Designing a minibinder against a putative gamma-glutamylcyclotransferase from Phaeodactylum tricornutum

Target sequence: MPHSLFVYGTLMAPEVVKTLIGRVPPSMPAILKGYIRHPVIGHVFPGLIKCRDDNVCTEGLMYHELDYKEMRVLDWFEDVEYTRTNIEVQLVGDDSLNIETTQVYVWTNPGSDLDVAKSWVYREFRENRLDWYLKNTVKPCRHGLDELNY

Starting binder: SRREQIGKLRAWLETKNAELERILRERGEAAAAEFVRAIADELTSAERASVLFVGKRQPLFQAMFYEYVVLQ

The two are predicted to dock like this:
């Protein structure tokens, strides 16, 4: 069965997803209510946590048509720091109120690792951190996955 | 468990990353490369893959390990 995944962080960059799973899946802009993302202290990537204020939104992309092997790769990449959790997102750009059930990686490590005073900003990551992240984190992780026959 | 094993590997990597930072600062890149190669010589191929995979929270070690052990 195909899977879908809402992404809000570094997986929004097509270069990252392509490096990890070999292609860029189809995507739609989406909004996740009741969650907020913050930078992980000392790192270029964010963590997402549930927020008491349902008016708080996190924007992102819903990838769809992911297969089981691709999801295994992404699960290994997100490691034990995130838990893949069922959620509903609102699709952007439709005339109708399109609510889709999908999954998201939620931060499960201590909240003290997150800089809760800051927001994680995708454009800032893309312009200032992406090339470094690809070279120093993503490509090495892909090589490790290849060695483990993922 | 996999979670317990990953936690031990992360703690180990944290100590190795700190040592690598000191070596790089005090003795330069060639000494740092020698350090990561020496570590790699003591690891199985599965352990090397795990280091590359789990090491994203220790990006200096991950990047130097990749460059000087994997890419050569």
């Amino acid at each position: 069965m195909p899977h879908s995944l809402f992404v809000y962080g570094t997986l929004m960059a097509p270069e990252v997803v392509k490096t990890l799973i070999g292609r860029v899946p189809p995507s739609m802009p989406a909004i996740l209510k009741g969650y907020i993302r913050h930078p992980v202290i000392g790192h270029v990537f964010p963590g997402l946590i549930k927020c008491r204020d349902d008016n708080v939104c996190t924007e992102g992309l819903m990838y769809h048509e992911l297969d089981y092997k691709e999801m295994r790769v992404l699960d290994w990449f997100e490691d034990v720091e995130y838990t893949r959790t069922n959620i509903e997102v609102q699709l952007v750009g439709d005339d109708s109120l399109n609510i889709e059930t999908t999954q998201v990686y939620v931060w499960t490590n201590p909240g003290s690792d997150l800089d809760v005073a800051k927001s994680w900003v995708y454009r800032e990551f893309r312009e200032n951190r992406l090339d470094w992240y690809l070279k120093n984190t993503v490509k090495p992780c892909r090589h490790g996955l290849d060695e483990l026959n993922y | 468990s996999r979670r317990e094993q990953i936690g031990k590997l992360r703690a180990w990597l944290e100590t190795k990353n700190a040592e690598l930072e000191r070596i790089l600062r005090e003795r330069g890149e060639a000494a740092a490369a020698e350090f990561v190669r020496a570590i790699a010589d003591e690891l199985t191929s599965a352990e090397r893959a795990s280091v590359l995979f789990v090491g994203k929270r220790q990006p200096l070690f991950q990047a130097m390990f990749y460059e000087y052990v994997v890419l050569q």

All structures and outcomes here are computed predictions, and no binding was measured.

1. Problem: What does K56D/Q62E, in the binder's loop and fourth helix, do to the starting design, our first reference? Solution: It comes out behind in the prediction. In the reference, binder Lys56 forms a salt bridge with target Glu78 and a hydrogen bond to the Phe77 backbone, while binder Gln62 rests on target Pro140. The variant has no reliable placement. An aspartate facing Glu78 could be repelled, though either mutation may be responsible.

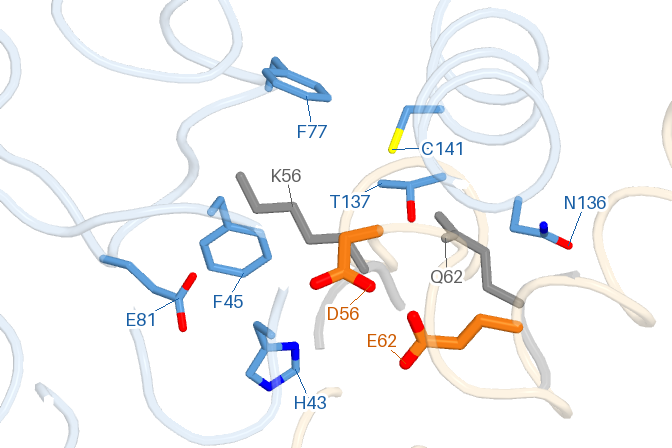
K56D/Q62E is superimposed on the earlier pose near target Phe77, Glu81 and Thr137, with old side chains gray, new ones orange and target residues blue. Dashes in these pictures mark polar contacts in a single prediction; only those that persist from model to model count as bonds in the text.

2. Problem: How does the loop mutation R57Q fare? Solution: It is predicted to destabilize the complex. Binder Arg57 lies against target His43 and Glu81 and forms salt bridges with Glu81 and Asp113. With glutamine, the binder's position becomes uncertain. This lone mutation suggests that the acidic patch favors a long, positively charged partner.

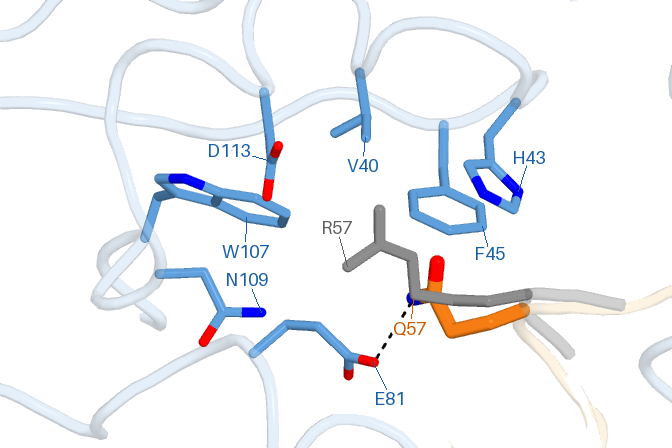
R57Q is shown with target His43, Glu81 and Asp113.

3. Problem: What follows from R3I/K56H, in the first helix and the loop? Solution: The pair comes out behind in the prediction. Binder Arg3 had touched target Val80, and the variant cannot be docked with confidence. Histidine is shorter than lysine and mostly neutral, so it may be a poor partner for target Glu78, but its effect is not isolated.

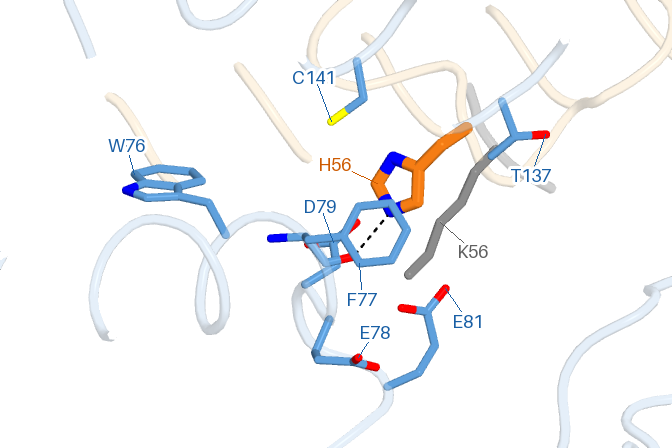
K56H appears among target Phe77, Glu78 and Thr137.

4. Problem: Can the loop's lysine and arginine trade places, as in K56R/R57K? Solution: The swap is predicted to destabilize the complex. Net charge is unchanged, yet no dependable pose emerges. Pairing with target Glu78, Glu81 and Asp113 probably depends on the reach and shape of each side chain as well as its charge.

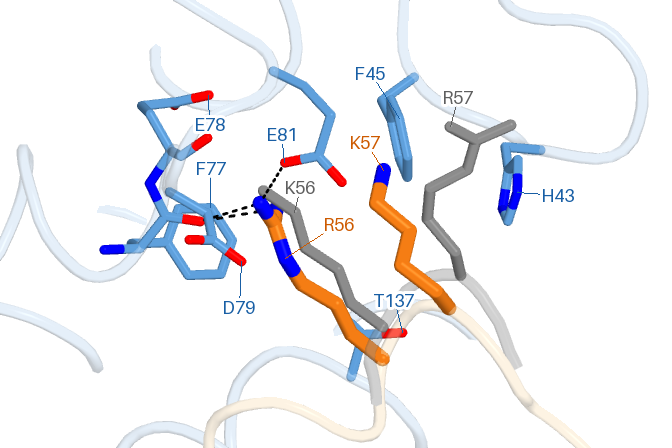
K56R/R57K is shown beside target His43, Glu78 and Glu81.

5. Problem: What is the effect of S45K/Q62L, in the third and fourth helices? Solution: This variant comes out ahead in the prediction and becomes the reference. Binder Ser45 had no consistent partner, whereas Lys45 forms a salt bridge with target Glu147. Leu62 keeps the contact with target Pro140, offering a nonpolar surface to its ring. Binder Lys56 also gains contact with target Phe45 and Thr137, and binder Pro59 with target His43. Either mutation could account for the gain.

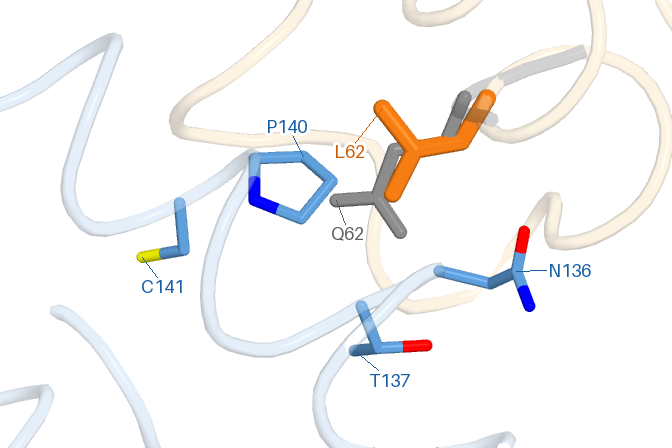
Q62L is shown near target Asn136, Thr137 and Pro140.

6. Problem: How does A46E/S50Y, in the third helix, compare? Solution: It is predicted to stabilize the complex and is carried forward. Binder position 46 only grazes target Leu148 before and after. Ser50 also made little contact with that leucine, but Tyr50 sits against it, and binder Arg2 gains a hydrogen bond to target Tyr150. Covering the leucine with an aromatic ring is a plausible benefit, though the mutations are not tested separately.

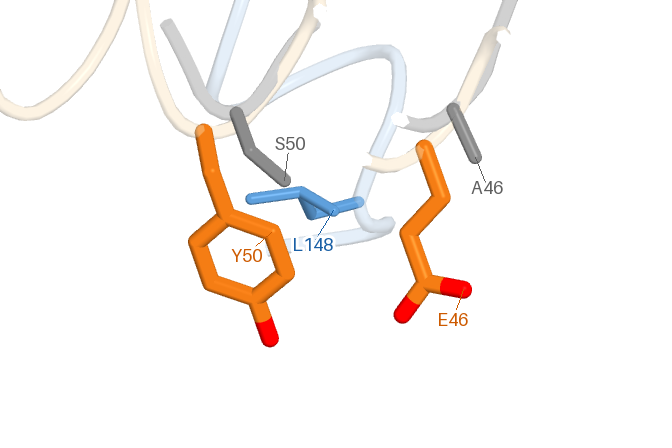
A46E/S50Y is shown with target Leu148.

7. Problem: What about R2T/A63W, in the first and fourth helices? Solution: The prediction puts it behind the reference. Binder Arg2 had touched target Trp76 and Tyr150, hydrogen bonding to the latter, while the shorter Thr2 holds no steady contact. Trp63 meets target Asn136 as alanine did, so its bulk brings no new partner. Binder Pro59 also loses target His43. Either the lost reach or the added bulk could be at fault.

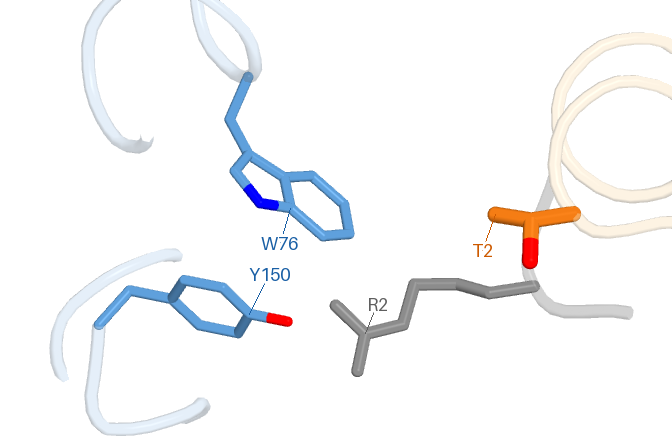
R2T is shown beside target Trp76 and Tyr150.

8. Problem: What happens with F53V, in the third helix? Solution: It is predicted to stabilize the complex greatly, and it becomes the reference. Binder Phe53 touched target Trp76, Cys141 and Leu145. Valine keeps Trp76 and Leu145 and trades Cys141 for Gly144, while binder Val54 now reaches Trp76 too. The gain belongs to this mutation alone. A compact nonpolar side chain probably lets the helix settle better against the target, where glycine leaves room for a close approach.

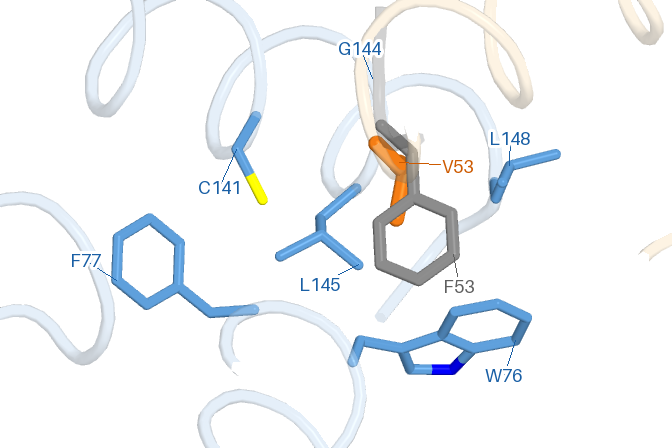
F53V is shown among target Trp76, Cys141, Gly144 and Leu145.

9. Problem: How does the neighboring mutation V54L fare? Solution: It comes out about level in the prediction, so valine stays. Both side chains at binder position 54 lean on target Trp76. The site seems to accept either aliphatic residue, with no evident benefit from the extra carbon.

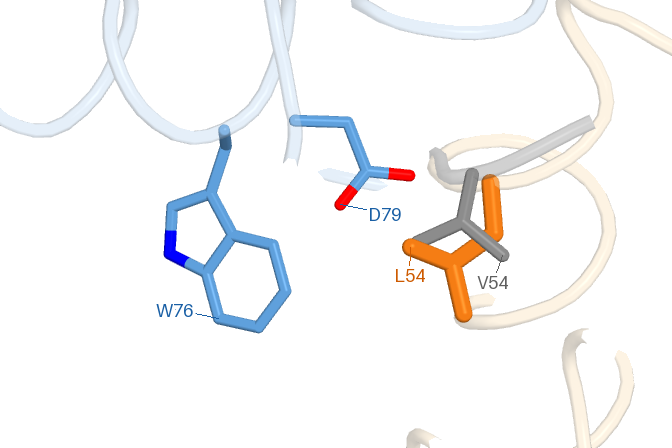
V54L is shown with target Trp76 and Asp79.

10. Problem: What does A49Y/Y50D/V53L/R57I do across the third helix and loop? Solution: It comes out far behind in the prediction. No trustworthy pose remains, so the explanation rests on the reference. Tyrosine may crowd the place where binder Ala49 meets target Gly144, Glu147 and Leu148. Asp50 brings charge to a site facing target Trp76 and Leu148, and Leu53 enlarges the valine. Ile57 cannot reproduce arginine's salt bridge with target Glu81. Any of these could contribute.

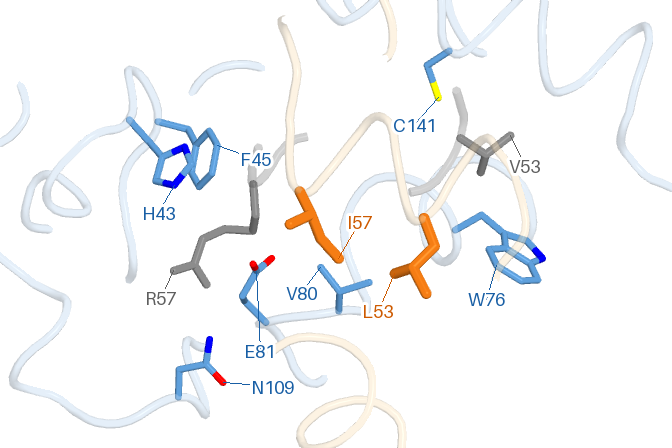
V53L and R57I are shown with target His43, Trp76 and Glu81.

11. Problem: What is the result of R10M/V53L/K56L/R57K, spanning the first helix, third helix and loop? Solution: The set is predicted to destabilize the complex severely. Binder Met10 keeps target Val80 but lacks arginine's salt bridge with Asp79. Leu53 loses target Gly144. Leu56 retains target Phe45 but gives up Thr137 and the polar links to Phe77 and Glu78. Lys57 still pairs with target Glu81, without the hydrogen bonds to His43. Nonpolar contact seems a poor substitute along this acidic stretch, although the causes cannot be separated.

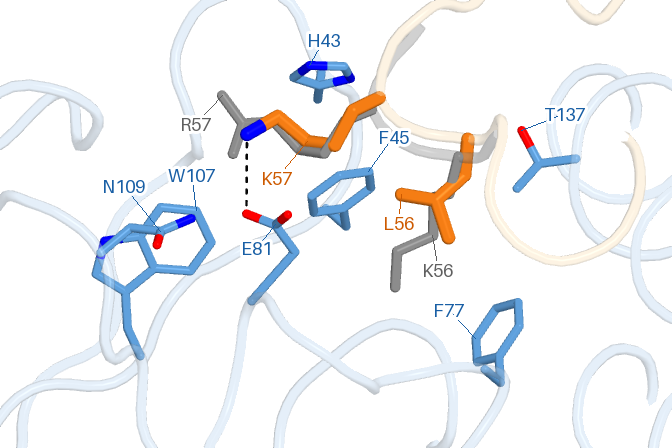
K56L and R57K are shown near target His43, Phe45, Phe77 and Glu81.

12. Problem: How does the loop respond to K56F/P59Q? Solution: The variant falls behind in the prediction. Binder Phe56 touches target Phe45, Glu81 and Thr137, but its ring can neither pair with Glu78 nor hydrogen bond to the Phe77 backbone. Gln59 keeps target Trp132 and hydrogen bonds to His43, while giving up proline's rigidity. Binder Val54 and Ala63 also lose target Trp76 and Asn136, respectively. The new contacts apparently fail to offset the losses.

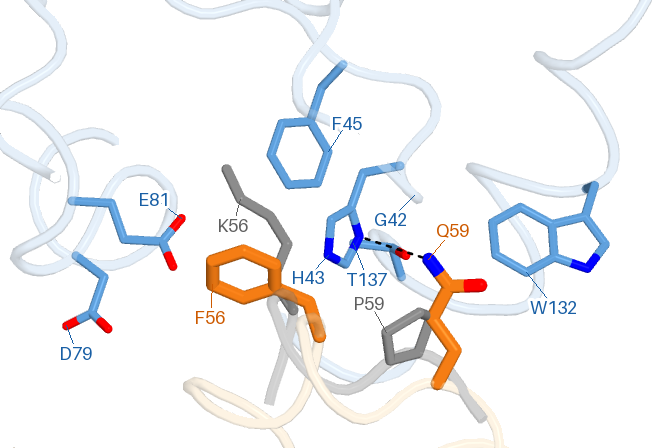
K56F/P59Q is shown with target His43, Phe45, Trp132 and Thr137.

13. Problem: What comes of V53K/K56R, in the third helix and loop? Solution: A large destabilization of the complex is predicted. Binder Lys53 still touches target Trp76 and forms a salt bridge with Asp79, but leaves Gly144 and Leu145. Arg56 keeps the hydrogen bond to the target's Phe77 backbone but pairs with Glu81 instead of Glu78. Binder Lys45 and Tyr50 lose target Glu147 and Leu148, respectively. The new salt bridges may come at the cost of the third helix's fit.

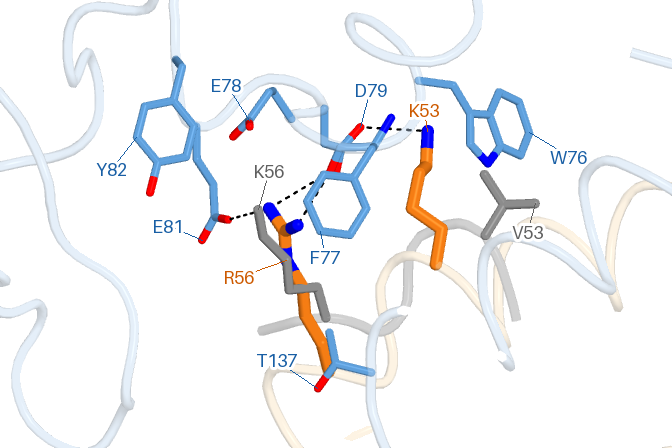
V53K/K56R is shown among target Trp76, Glu78, Asp79 and Glu81.

14. Problem: How does R10D/Y66E, in the first and fourth helices, compare? Solution: It comes out far behind in the prediction. Binder Arg10 formed a salt bridge with target Asp79, whereas Asp10 puts a like charge beside it. Binder Tyr66 lay against target Lys139 and Pro140, and Glu66 keeps only the proline, making no salt bridge with the lysine. Repulsion and the loss of the aromatic surface are both plausible causes.

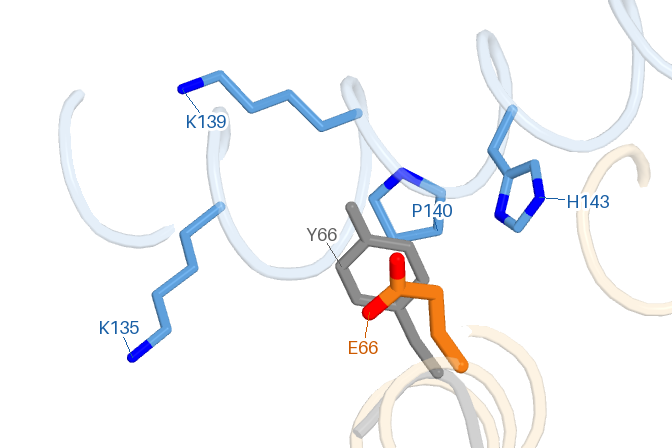
Y66E is shown near target Lys139, Pro140 and His143.

15. Problem: What does A49Q/Y50F/V54Y/Q58M do in the third helix and loop? Solution: It is predicted to destabilize the complex substantially. Binder Gln49 and Phe50 keep their predecessors' partners, Tyr54 adds target Asp79 to Trp76, and Met58 merely brushes target His43. The salt bridge from binder Lys45 to target Glu147 disappears. These modest contact changes do not explain so large a drop, though crowding at positions 49 or 54 is possible.

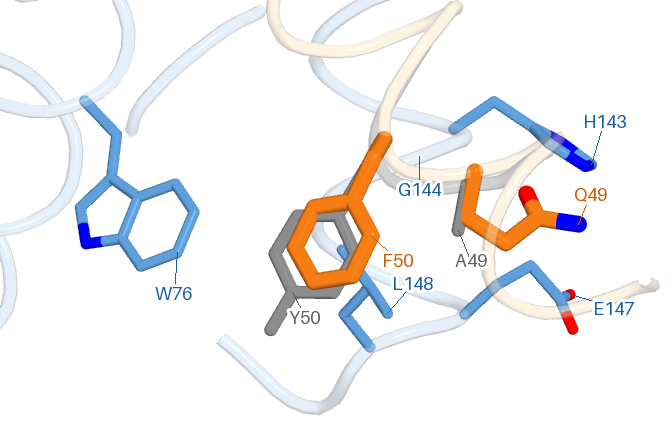
A49Q and Y50F are shown with target Trp76, Gly144, Glu147 and Leu148.

16. Problem: How does R10I/Y50W/L52V/R57N fare across the first helix, third helix and loop? Solution: The prediction places it far behind. Binder Ile10 keeps target Val80 but loses Asp79, and Asn57 makes only a hydrogen bond to target Glu81 where arginine made a salt bridge. Trp50 has the same partners as tyrosine. Val52 holds target Pro140 but loses His143 and Gly144, which leucine reached. Binder Val53 and Val54 also leave target Trp76, suggesting that both charge pairing and helix fit suffer.

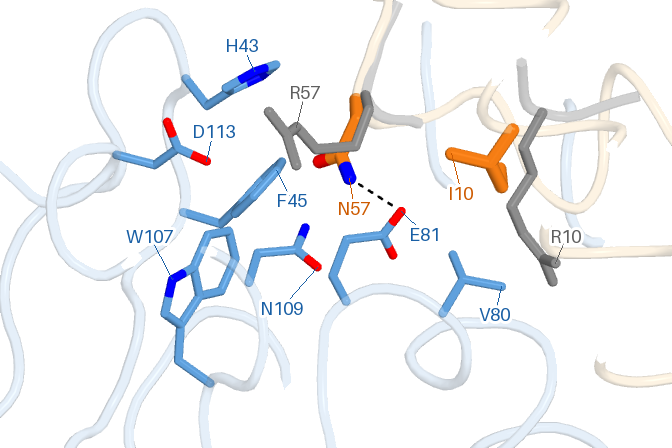
R10I and R57N are shown with target His43, Val80, Glu81 and Asp113.

17. Problem: What is the effect of E46L/Y66V, in the third and fourth helices? Solution: This pair is predicted to destabilize the complex greatly. The binder's placement is too uncertain to read new contacts. Binder Glu46 only skimmed target Leu148, while Tyr66 covered target Lys139 and Pro140. That makes the loss of the ring the likelier cause, though it is not isolated.

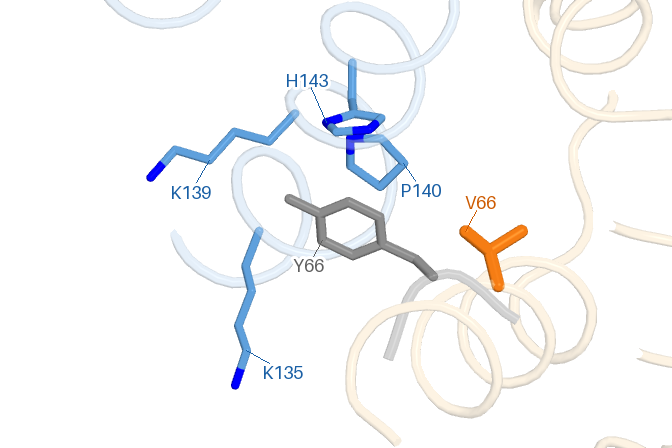
Y66V is superimposed on the earlier pose beside target Lys139, Pro140 and His143.

18. Problem: What follows from L24F/Q58H/A63P/V70I, in the first helix, loop and fourth helix? Solution: It comes out ahead in the prediction and becomes the reference. Binder Phe24, like the leucine before it, has no steady target contact, and His58 only grazes target His43. Pro63 and Ile70 keep target Asn136 and His143, respectively, while binder Leu62 gains target Thr137. Some contacts lapse, including the salt bridge from binder Lys45 to target Glu147, and binder Arg2 nears the like-charged target Arg72. The contacts do not clearly explain the gain.

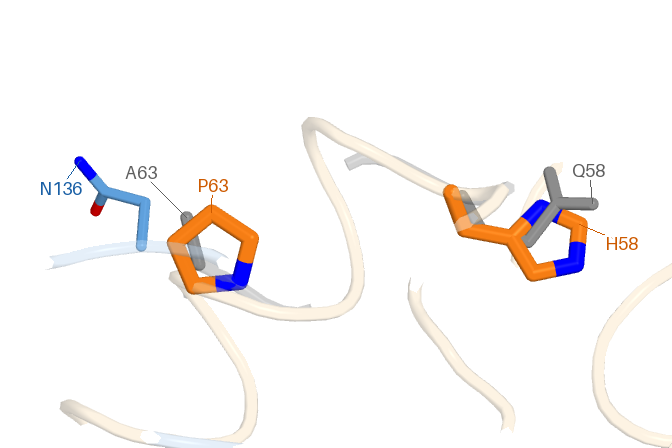
Q58H and A63P are shown with target Asn136.

19. Problem: How does Y50I/L52F, in the third helix, compare? Solution: It is predicted to destabilize the complex. Binder Ile50 keeps target Leu148 but loses Trp76, which tyrosine also touched. Phe52 meets target Pro140, His143 and Gly144, just as leucine did. Binder Lys45 regains target Glu147, among other restored contacts, but binder Tyr66 loses a hydrogen bond to target His143. The shorter reach at 50 or the added bulk at 52 may outweigh those gains.

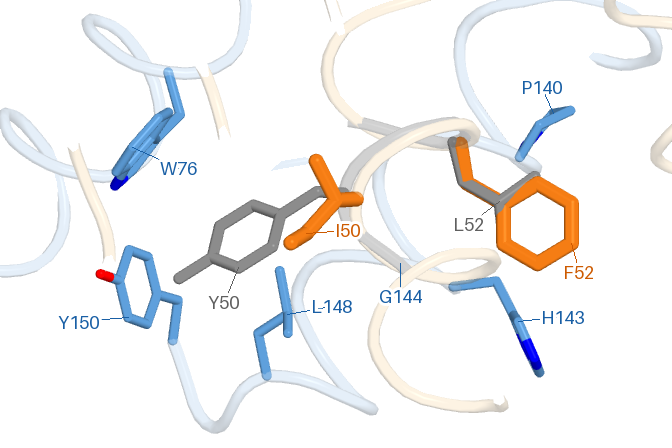
Y50I/L52F is shown among target Trp76, Pro140, His143 and Leu148.

The best design is the reference from round 18. It carries L24F/S45K/A46E/S50Y/F53V/Q58H/Q62L/A63P/V70I and comes out far ahead of the start, with a confidently predicted interface.

Final binder: SRREQIGKLRAWLETKNAELERIFRERGEAAAAEFVRAIADELTKEERAYVLVVGKRHPLFLPMFYEYVILQ

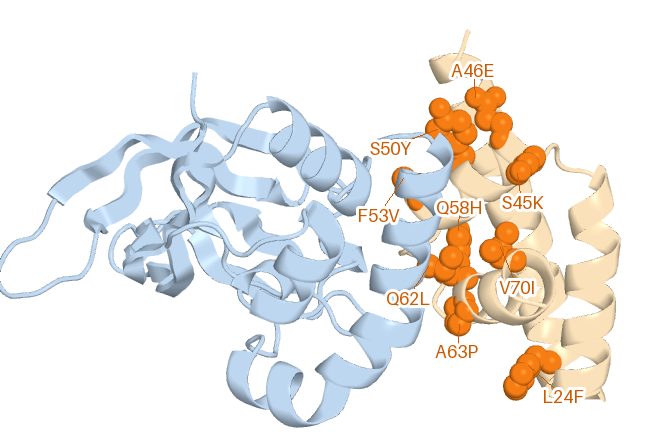
The whole final complex is shown with the target pale blue, the binder pale orange and side chains that differ from the start as orange spheres.

For this target, the predictions favor a close nonpolar fit to Trp76, Gly144, Leu145 and Leu148. The clearest preference is a compact valine at binder position 53. Around it they favor a small Ala49, an aromatic Tyr50, Leu52 and an aliphatic residue at 54. Along the target helix bearing Asn136, Pro140 and His143, the best design uses binder Leu62, Pro63, Tyr66 and Ile70, with Pro59 meeting target His43 and Trp132 nearby.

The predictions also favor specific positive side chains against the target's acidic loop: binder Arg10 for Asp79, Lys56 for Glu78 and the Phe77 backbone, and Arg57 for Glu81. Binder Arg2 supplies a hydrogen bond to target Tyr150, while the salt bridge from binder Lys45 appears dispensable. The changes to avoid are neutralizing, reversing or swapping the charges at 10, 56 and 57, adding bulk at 49, adding bulk or charge at 53, and removing the rings at 50 and 66. Apart from the single mutations at 53, 54 and 57, these preferences are inferred from mutations made in combination.